# Case Study: A Nanobody Against a PAS Fold-4 Domain Protein

The target is a PAS fold-4 domain-containing protein from a Chloroflexota bacterium, and the binder is a nanobody. Residues are numbered sequentially along each chain shown.

Target sequence: METTQATSRRTGPETRPAALATGPGHVVVHGNPAFRAMFGDGAVGLPARESMLGLPPAAFDLLDAVLRRGRPLAGWIRVDDREWRLTATPRREFGTNEVYGVAFHLRARDDLPIASSS

Starting nanobody: QVQLVESGGGLVQAGGSLRLSCAASRRDYSIFAMAWFRQAPGKEREFVAKITSSDDRTTYGDSVKGRFTISRDKGKNTVYLQMDSLKPEDTAVYYCAADLYEALDDDYNWFDYWGQGTQVTVSS

Predicted starting complex, target first:
């Protein structure tokens, strides 16, 4: 067992679910506490499509597009009756600069969307 | 996946007007940008107009600026192209295209989704 706490964790929004994924199947290899609260601890280690239940296909298509384009992308997705901004960035190998995965986070829209079909 | 359906093409006399529409078949996808392209026989596909959904910013090709207007329905994934002062050289198949995603590090759009096209013919 290793206890690594050499760095402070006082920066960044702790309410924003964030995760790291690897490969074309987007296997989740890390999720912050907000991610684990939203999707469960068991989501880590699984392909995102199998672990992040409740997300629309558009979310995973965005992750695919990040791998395909090799560029950071964002898009709006609807989860339940809320809109979320999904932001995703390619993860690159240091030496080769090849894209091997995606880092992403979700941010709920602060205001409700104007258009509603409820 | 996302399908784009164009409508409104047809035959019109020079100096006339025509309005094209394009709708996404799956409304549960957010679309960042929609655009019109055209292709005349024997020519390369030409950019016509683009609109971004976040701020309704529009961009036009030089050959249509001042004559064509792109717009969209707020709250829908539908875009329109109003074509005024039509000329025979506007004769082409007009394609609707969509980019679902905002690129955060550049301003290029990657149009991954394309309609089947609608014919516009302008007679003299």
């Amino acid at each position: 067992m290793e206890t690594t706490q050499a760095t402070s964790r006082r920066t960044g929004p702790e309410t924003r679910p964030a995760a790291l994924a690897t490969g074309p199947g987007h296997v989740v290899v890390h999720g912050n506490p907000a991610f684990r609260a939203m999707f469960g601890d068991g989501a880590v280690g699984l392909p995102a499509r199998e672990s992040m239940l409740g997300l629309p296909p558009a979310a995973f298509d965005l992750l695919d597009a990040v791998l395909r384009r090799g560029r950071p992308l964002a898009g709006w997705i609807r989860v339940d009756d809320r809109e979320w901004r999904l932001t995703a960035t390619p993860r690159r190998e240091f030496g080769t600069n090849e894209v091997y995965g995606v880092a992403f986070h979700l941010r709920a829209r602060d205001d409700l969307p104007i258009a509603s079909s409820s | 996946q996302v399908q784009l359906v164009e409508s409104g093409g047809g035959l019109v006399q020079a100096g006339g007007s025509l309005r094209l529409s394009c709708a996404a078949s799956r409304r549960d996808y957010s679309i960042f940008a929609m655009a019109w392209f055209r292709q005349a026989p024997g020519k390369e596909r030409e950019f016509v107009a683009k609109i971004t959904s976040s701020d309704d910013r529009t961009t036009y090709g030089d050959s249509v600026k001042g004559r064509f207007t792109i717009s969209r329905d707020k709250g829908k994934n539908t875009v329109y192209l109003q074509m005024d002062s039509l000329k025979p050289e506007d004769t082409a198949v007009y394609y609707c295209a969509a980019d679902l995603y905002e690129a955060l590090d550049d301003d290029y759009n990657w149009f991954d989704y394309w309609g089947q096209g609608t014919q516009v013919t302008v007679s003299s």

All structures and outcomes below come from computer prediction, not from measurement, and real binding may differ.

1. The first design carried D106N/D112R, two mutations in CDR3, the nanobody's longest loop. The model did not settle on a placement for the parent, so neither aspartate could be assigned a contact. Given D106N/D112R, the binder was predicted to bind the target worse, and the parent was kept. The new design had no reliable placement either. Both mutations removed negative charge, and D112R reversed it, but with no contacts to inspect, the cause stayed open.

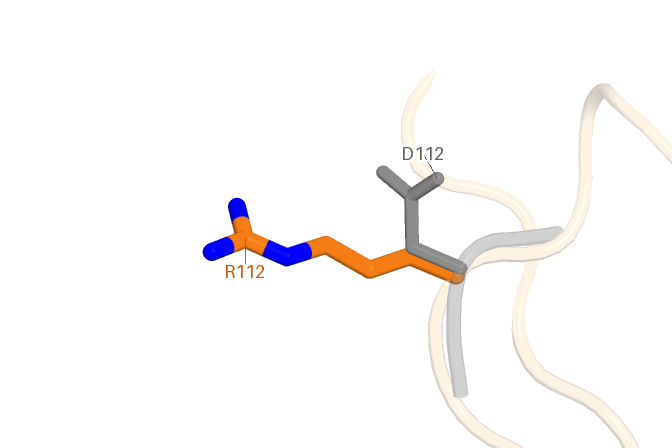
D112R, with the old side chain in gray and the new one in orange, the old binder laid onto the new pose; no target residue is close enough to be drawn. Dashes in these pictures mark polar contacts in a single prediction; the text follows the consensus of the predictions, so the two can differ.

2. The next design combined D99E/L104S, again in CDR3 and again on a parent with no dependable contacts. D99E kept the negative charge on a longer side chain, while L104S replaced a greasy side chain with a small polar one. The note on D99E/L104S is that it was predicted to weaken affinity for the target; the parent stayed. No trustworthy contacts appeared. Loss of the greasy surface at 104 may have contributed, though the pair was not separated.

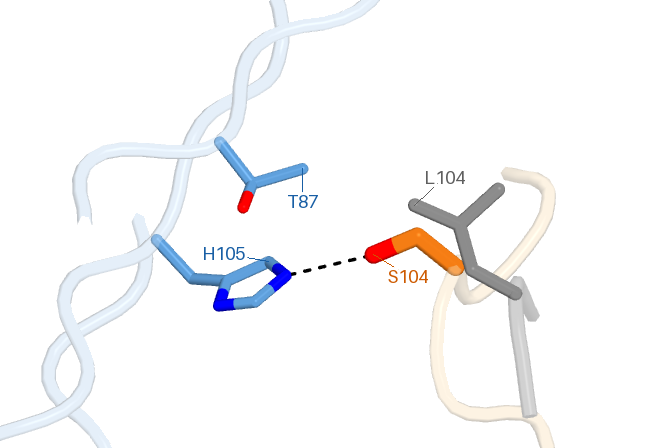
L104S, the old binder laid onto the new pose, with target residues T87 and H105.

3. This design joined S30L in CDR1 to Y101M and D106R in CDR3. The parent's contacts at all three positions remained undefined. With S30L/Y101M/D106R made, binding to the target was predicted to be poorer, and the parent was retained. The new placement was also too uncertain to read contact by contact. Y101M gave up an aromatic ring for a flexible chain, which may have been a cost, but three simultaneous mutations leave the blame unassigned.

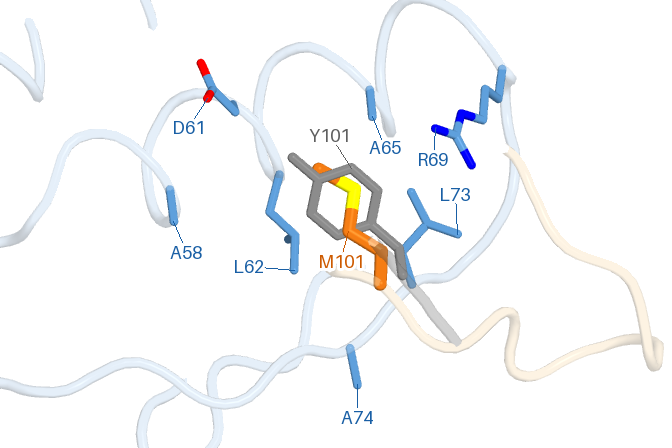
Y101M, with target residues A58, D61, L62, A65, R69, L73 and A74.

4. D99E/E102I came next, both in CDR3. D99E preserved an acid; E102I exchanged an acid for a greasy, branched side chain. The parent still offered no reliable contacts at either site. Given D99E/E102I, the binder was predicted to bind the target worse, so the parent was unchanged. The mutated residues had no dependable contacts. The lost charge at 102 is a possible reason, but the model could not confirm it.

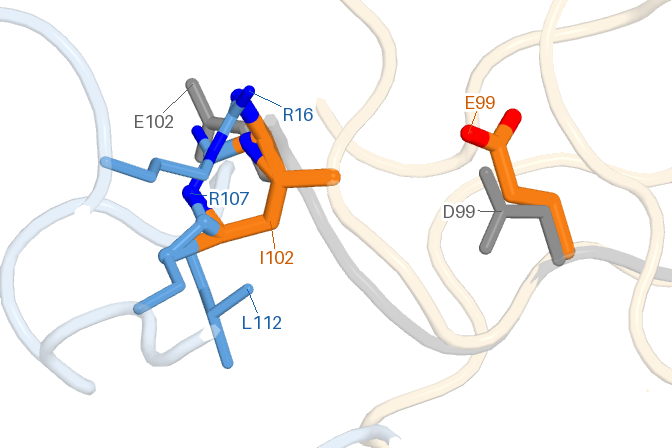
E102I and D99E, the old binder laid onto the new pose, with target residues R16, R107 and L112.

5. A103P/W110D altered two more CDR3 positions. A103P put a rigid proline in place of a small alanine, and W110D put a small acid in place of a large aromatic. Neither old residue had a defined contact. The note on A103P/W110D is that it was predicted to improve affinity for the target greatly, and this design became the new parent. P103 now lightly touched target residues R71, P72 and L73. D110 formed salt bridges with R69 and R71, packed against R69, and made a hydrogen bond to R69 through its own backbone. An acid facing two arginines is a plausible reason for the gain, although the pair did not show how much each mutation gave.

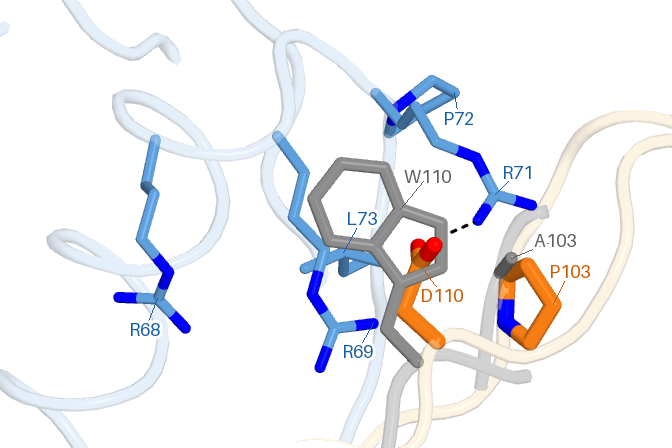
W110D and A103P, with target residues R68, R69, R71, P72 and L73.

6. D99M/D107P was tested on this new parent. Binder D99 formed a salt bridge with target R69, while D107 had no lasting contact. With D99M/D107P made, binding to the target was predicted to be much poorer, and the parent was kept. M99 and P107 both lacked lasting contacts. Y108 now packed against R71 but lost its backbone hydrogen bond there, and D110 lost its backbone hydrogen bond to R69 and its packing on it. Methionine cannot replace the charge pairing of D99, a likely part of the loss.

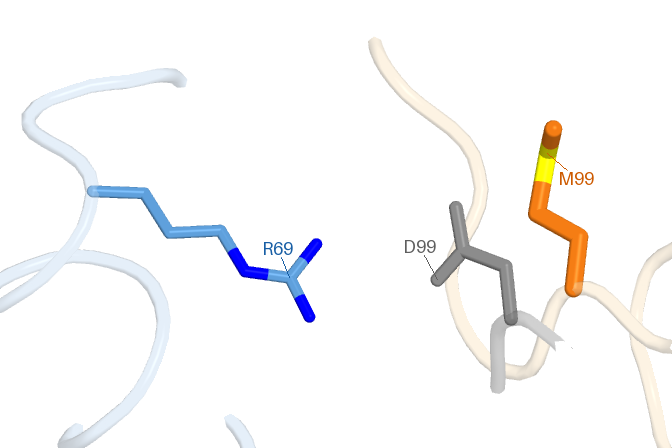
D99M, with target residue R69.

7. S30W/L104A changed CDR1 and CDR3 together. S30 only grazed target W76. L104 did more: it packed against P72, L73 and A74 and shared a backbone-to-backbone hydrogen bond with P72. Given S30W/L104A, the binder was predicted to bind the target far worse; the parent remained. The model no longer gave a dependable placement. Alanine offers much less greasy surface than leucine, which probably hurt, but the bulky W30 may also have mattered.

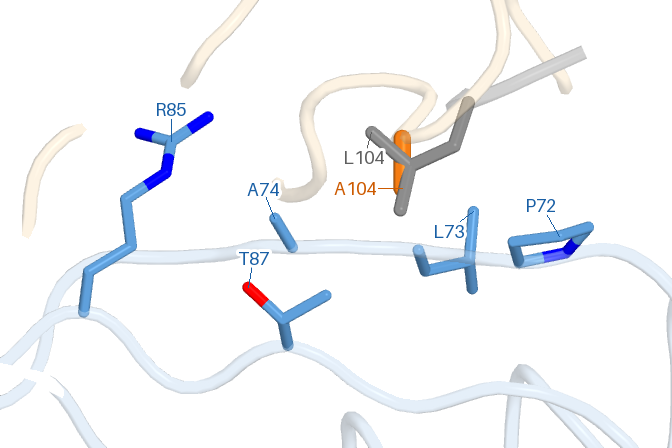
L104A, with target residues P72, L73, A74, R85 and T87.

8. S30G/L104I/D107F revisited the same regions. In the parent, S30 grazed W76, L104 held P72, L73 and A74 as before, and D107 had no lasting contact. The note on S30G/L104I/D107F is that it was predicted to weaken affinity for the target greatly, so the parent was kept. Reliable contacts were again absent. Isoleucine is as greasy as leucine but branches differently, so its shape may have suited the site less well; the other two mutations cloud that reading.

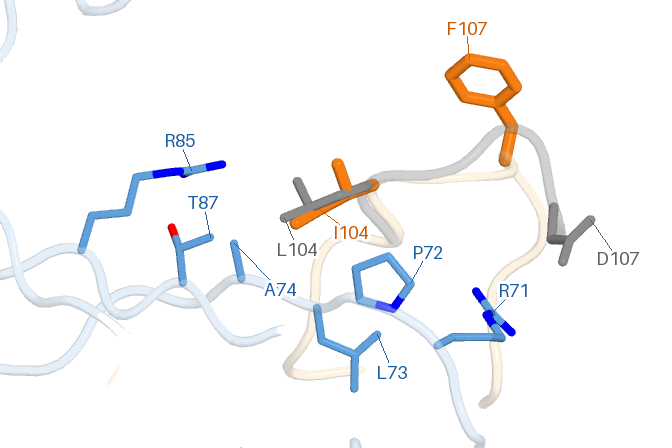
L104I and D107F, with target residues R71, P72, L73, A74, R85 and T87.

9. D110W was made alone, restoring the starting residue at that position. In the parent, D110 formed salt bridges with R69 and R71, packed against R69 and made a backbone hydrogen bond to it. With D110W made, binding to the target was predicted to be much poorer, and the parent was retained. W110 still packed against R69, but the salt bridges and that hydrogen bond were gone, as was the backbone hydrogen bond from Y108 to R71. Tryptophan carries no charge to pair with the arginines, which probably explains much of the loss.

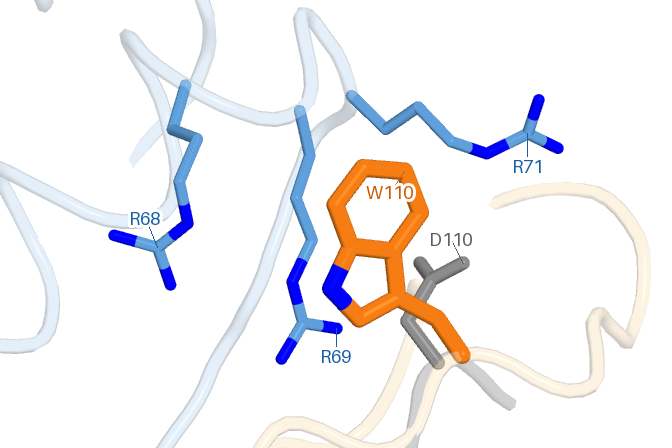
D110W, with target residues R68, R69 and R71.

10. D99Q/Y108W followed. D99 formed a salt bridge with R69, and Y108 made a backbone hydrogen bond to R71. Given D99Q/Y108W, the binder was predicted to bind the target worse, and the parent stayed. Q99 had no lasting contact, while W108 packed against R69 and R71, and E102 packed against A74. Against these gains, D110 lost its backbone hydrogen bond to R69 and its salt bridge with R71, and D112 lost its salt bridge with R68. Added aromatic packing probably did not repay the lost charge pairing.

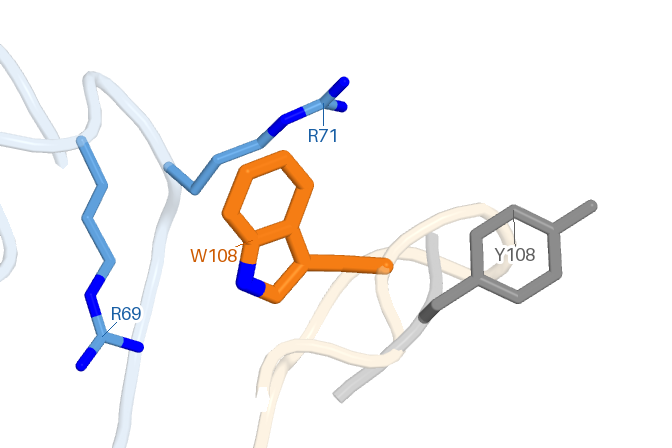
Y108W, with target residues R69 and R71.

11. L104S/D110M changed two residues that both had defined roles. L104 packed against P72, L73 and A74 and hydrogen-bonded to P72 backbone to backbone; D110 paired with R69 and R71, packed against R69 and made a backbone hydrogen bond to it. The note on L104S/D110M is that it was predicted to weaken affinity for the target greatly, and the parent was kept. No dependable placement remained. Serine removes greasy surface and methionine removes charge, so both changes probably contributed, in unknown shares.

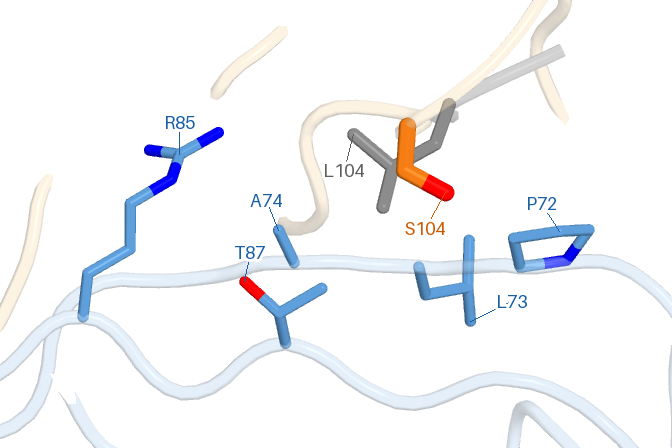
L104S, with target residues P72, L73, A74, R85 and T87.

12. L100V/D112E made two conservative changes in CDR3. L100 had no lasting contact, while D112 formed salt bridges with R68 and R69. With L100V/D112E made, binding to the target was predicted to be better, and the design became the new parent. E112 kept both salt bridges and also packed against R69; V100 still touched nothing consistently. Y101 gained a hydrogen bond to the backbone of A58 and packing on D61, and P103 packed on R71, although Y108 lost its backbone hydrogen bond to R71 and D110 its packing on R69. The longer acid at 112 may have helped by reaching further over R69.

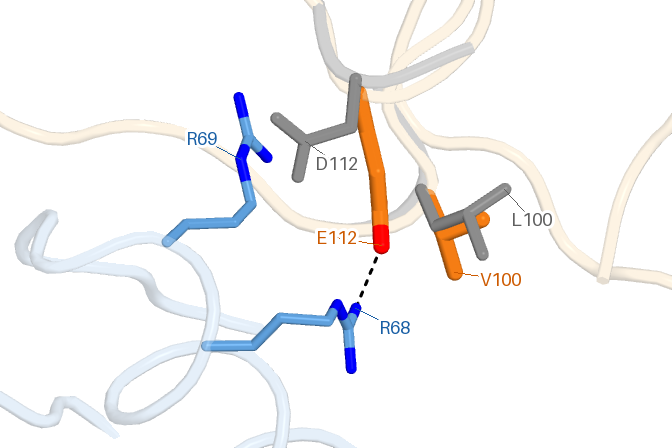
D112E and L100V, the old binder laid onto the new pose, with target residues R68 and R69.

13. D99E/L104I was then tried. D99 paired with R69, and L104 packed on P72, L73 and A74 with its backbone-to-backbone hydrogen bond to P72. Given D99E/L104I, the binder was predicted to bind the target far worse, and the parent was unchanged. Both new residues kept these contacts, and I104 also reached T87. Elsewhere, Y108 gained a backbone hydrogen bond to R71, D107 lost one, and D110 lost its packing and salt bridge at R71. The weakened pairing at R71 may be part of the reason, but the local contacts do not explain so large a drop.

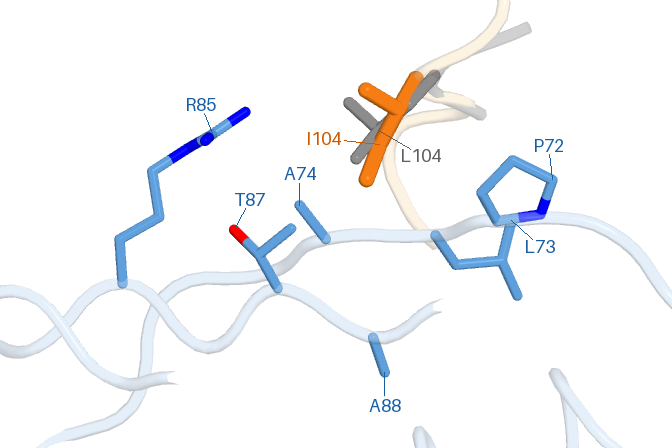
L104I, with target residues P72, L73, A74, R85, T87 and A88.

14. D28G was made alone in CDR1. D28 had no lasting contact with the target. The note on D28G is that it was predicted to improve affinity for the target, and it was carried forward as the new parent. G28 also had no lasting contact, so the interface gives no direct explanation for the gain.

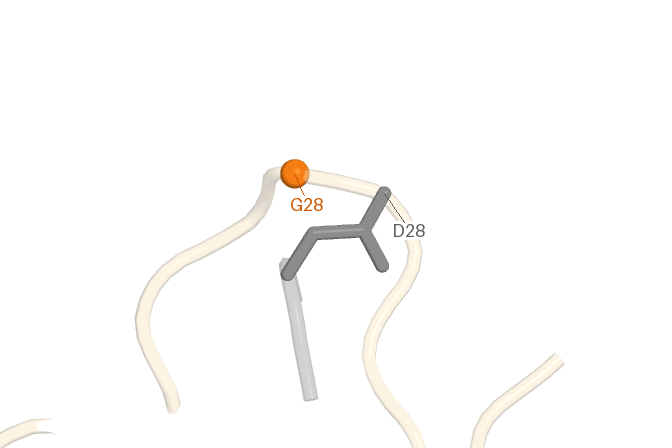
D28G; no target residue is close enough to be drawn.

15. Y101F/D107R/Y108H changed three CDR3 residues. Y101 packed on D61, L62, A65 and L73; D107 made a backbone hydrogen bond to R71; Y108 had no lasting contact. With Y101F/D107R/Y108H made, binding to the target was predicted to be better, and the design became the new parent. F101 kept all of the packing, and H108 remained without lasting contact. R107 kept the backbone hydrogen bond, packed on R71 and added a side-chain hydrogen bond to the backbone of G70. These contacts may have outweighed the closeness of two positive charges, though the three mutations were not separated.

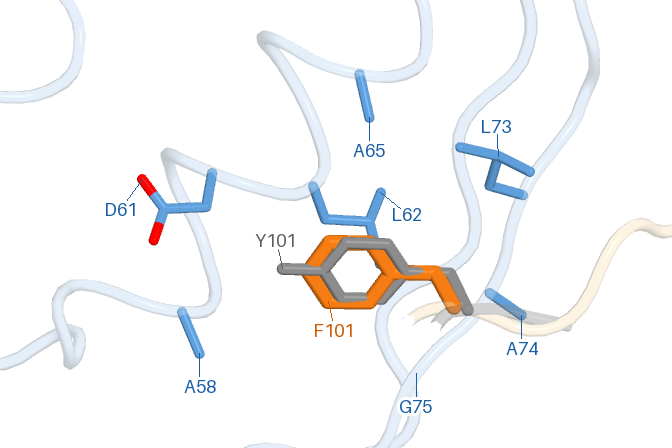
Y101F, with target residues A58, D61, L62, A65, L73, A74 and G75.

16. R57H/E102N paired a CDR2 mutation with one in CDR3. R57 had no lasting contact; E102 formed a salt bridge with R85 and a backbone-to-backbone hydrogen bond with A74. Given R57H/E102N, the binder was predicted to bind the target far worse, and the parent was kept. The new design had no dependable placement. Asparagine is polar but uncharged, so losing the charge pairing with R85 is a likely contributor, with R57H's share unknown.

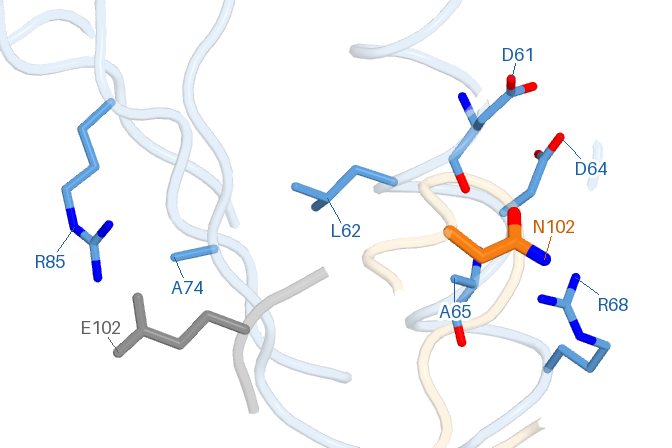
E102N, the variant laid onto the earlier design's pose, with target residues D61, L62, D64, A65, R68, A74 and R85.

The best design overall was therefore the one carrying Y101F/D107R/Y108H on top of the earlier accepted mutations. It was predicted to bind far better than the starting nanobody.

Final nanobody: QVQLVESGGGLVQAGGSLRLSCAASRRGYSIFAMAWFRQAPGKEREFVAKITSSDDRTTYGDSVKGRFTISRDKGKNTVYLQMDSLKPEDTAVYYCAADVFEPLDDRHNDFEYWGQGTQVTVSS

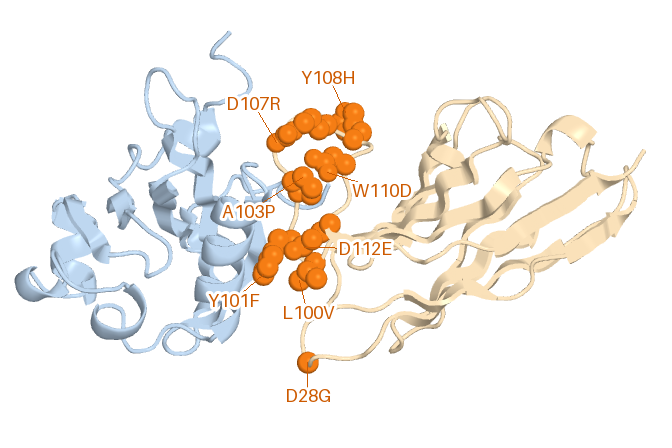
The whole final complex, with the target in pale blue, the binder in pale orange and the side chains that differ from the start as orange spheres.

**What this target wants from a binder**

The predictions favor a CDR3 that sets acids against the target's arginines and greasy side chains against its neighboring nonpolar patch. Position 110 is the clearest case: aspartate pairs with R71 in the final model, and returning it to tryptophan alone was predicted to be very costly. Acids also suit 99, facing R69; 102, facing R85; and 112, facing R68 and R69. Uncharged replacements at 99 and 102 fared poorly, as did arginine at 112, but always alongside other mutations. Glutamate at 112 looked favorable in a pair, whereas glutamate at 99 never appeared in an improved design.

Position 104 favors leucine, which packs on P72, L73 and A74. Serine, alanine and isoleucine all appeared in weaker designs, though never alone. Position 101 favors an aromatic ring against D61, L62, A65 and L73; phenylalanine kept the packing of tyrosine. Proline at 103 packs on R71 and L73, but its own value was not isolated. In CDR1, Y29 packs on A58 and hydrogen-bonds to D61, and was never varied.

Charge matching is not the whole story. Arginine at 107 sat in an improved design despite lying near R71, and glycine at 28 helped without touching the target. The predictions advise against giving up the acids that face arginines, or trimming the greasy contact at 104, in exchange for bulk elsewhere.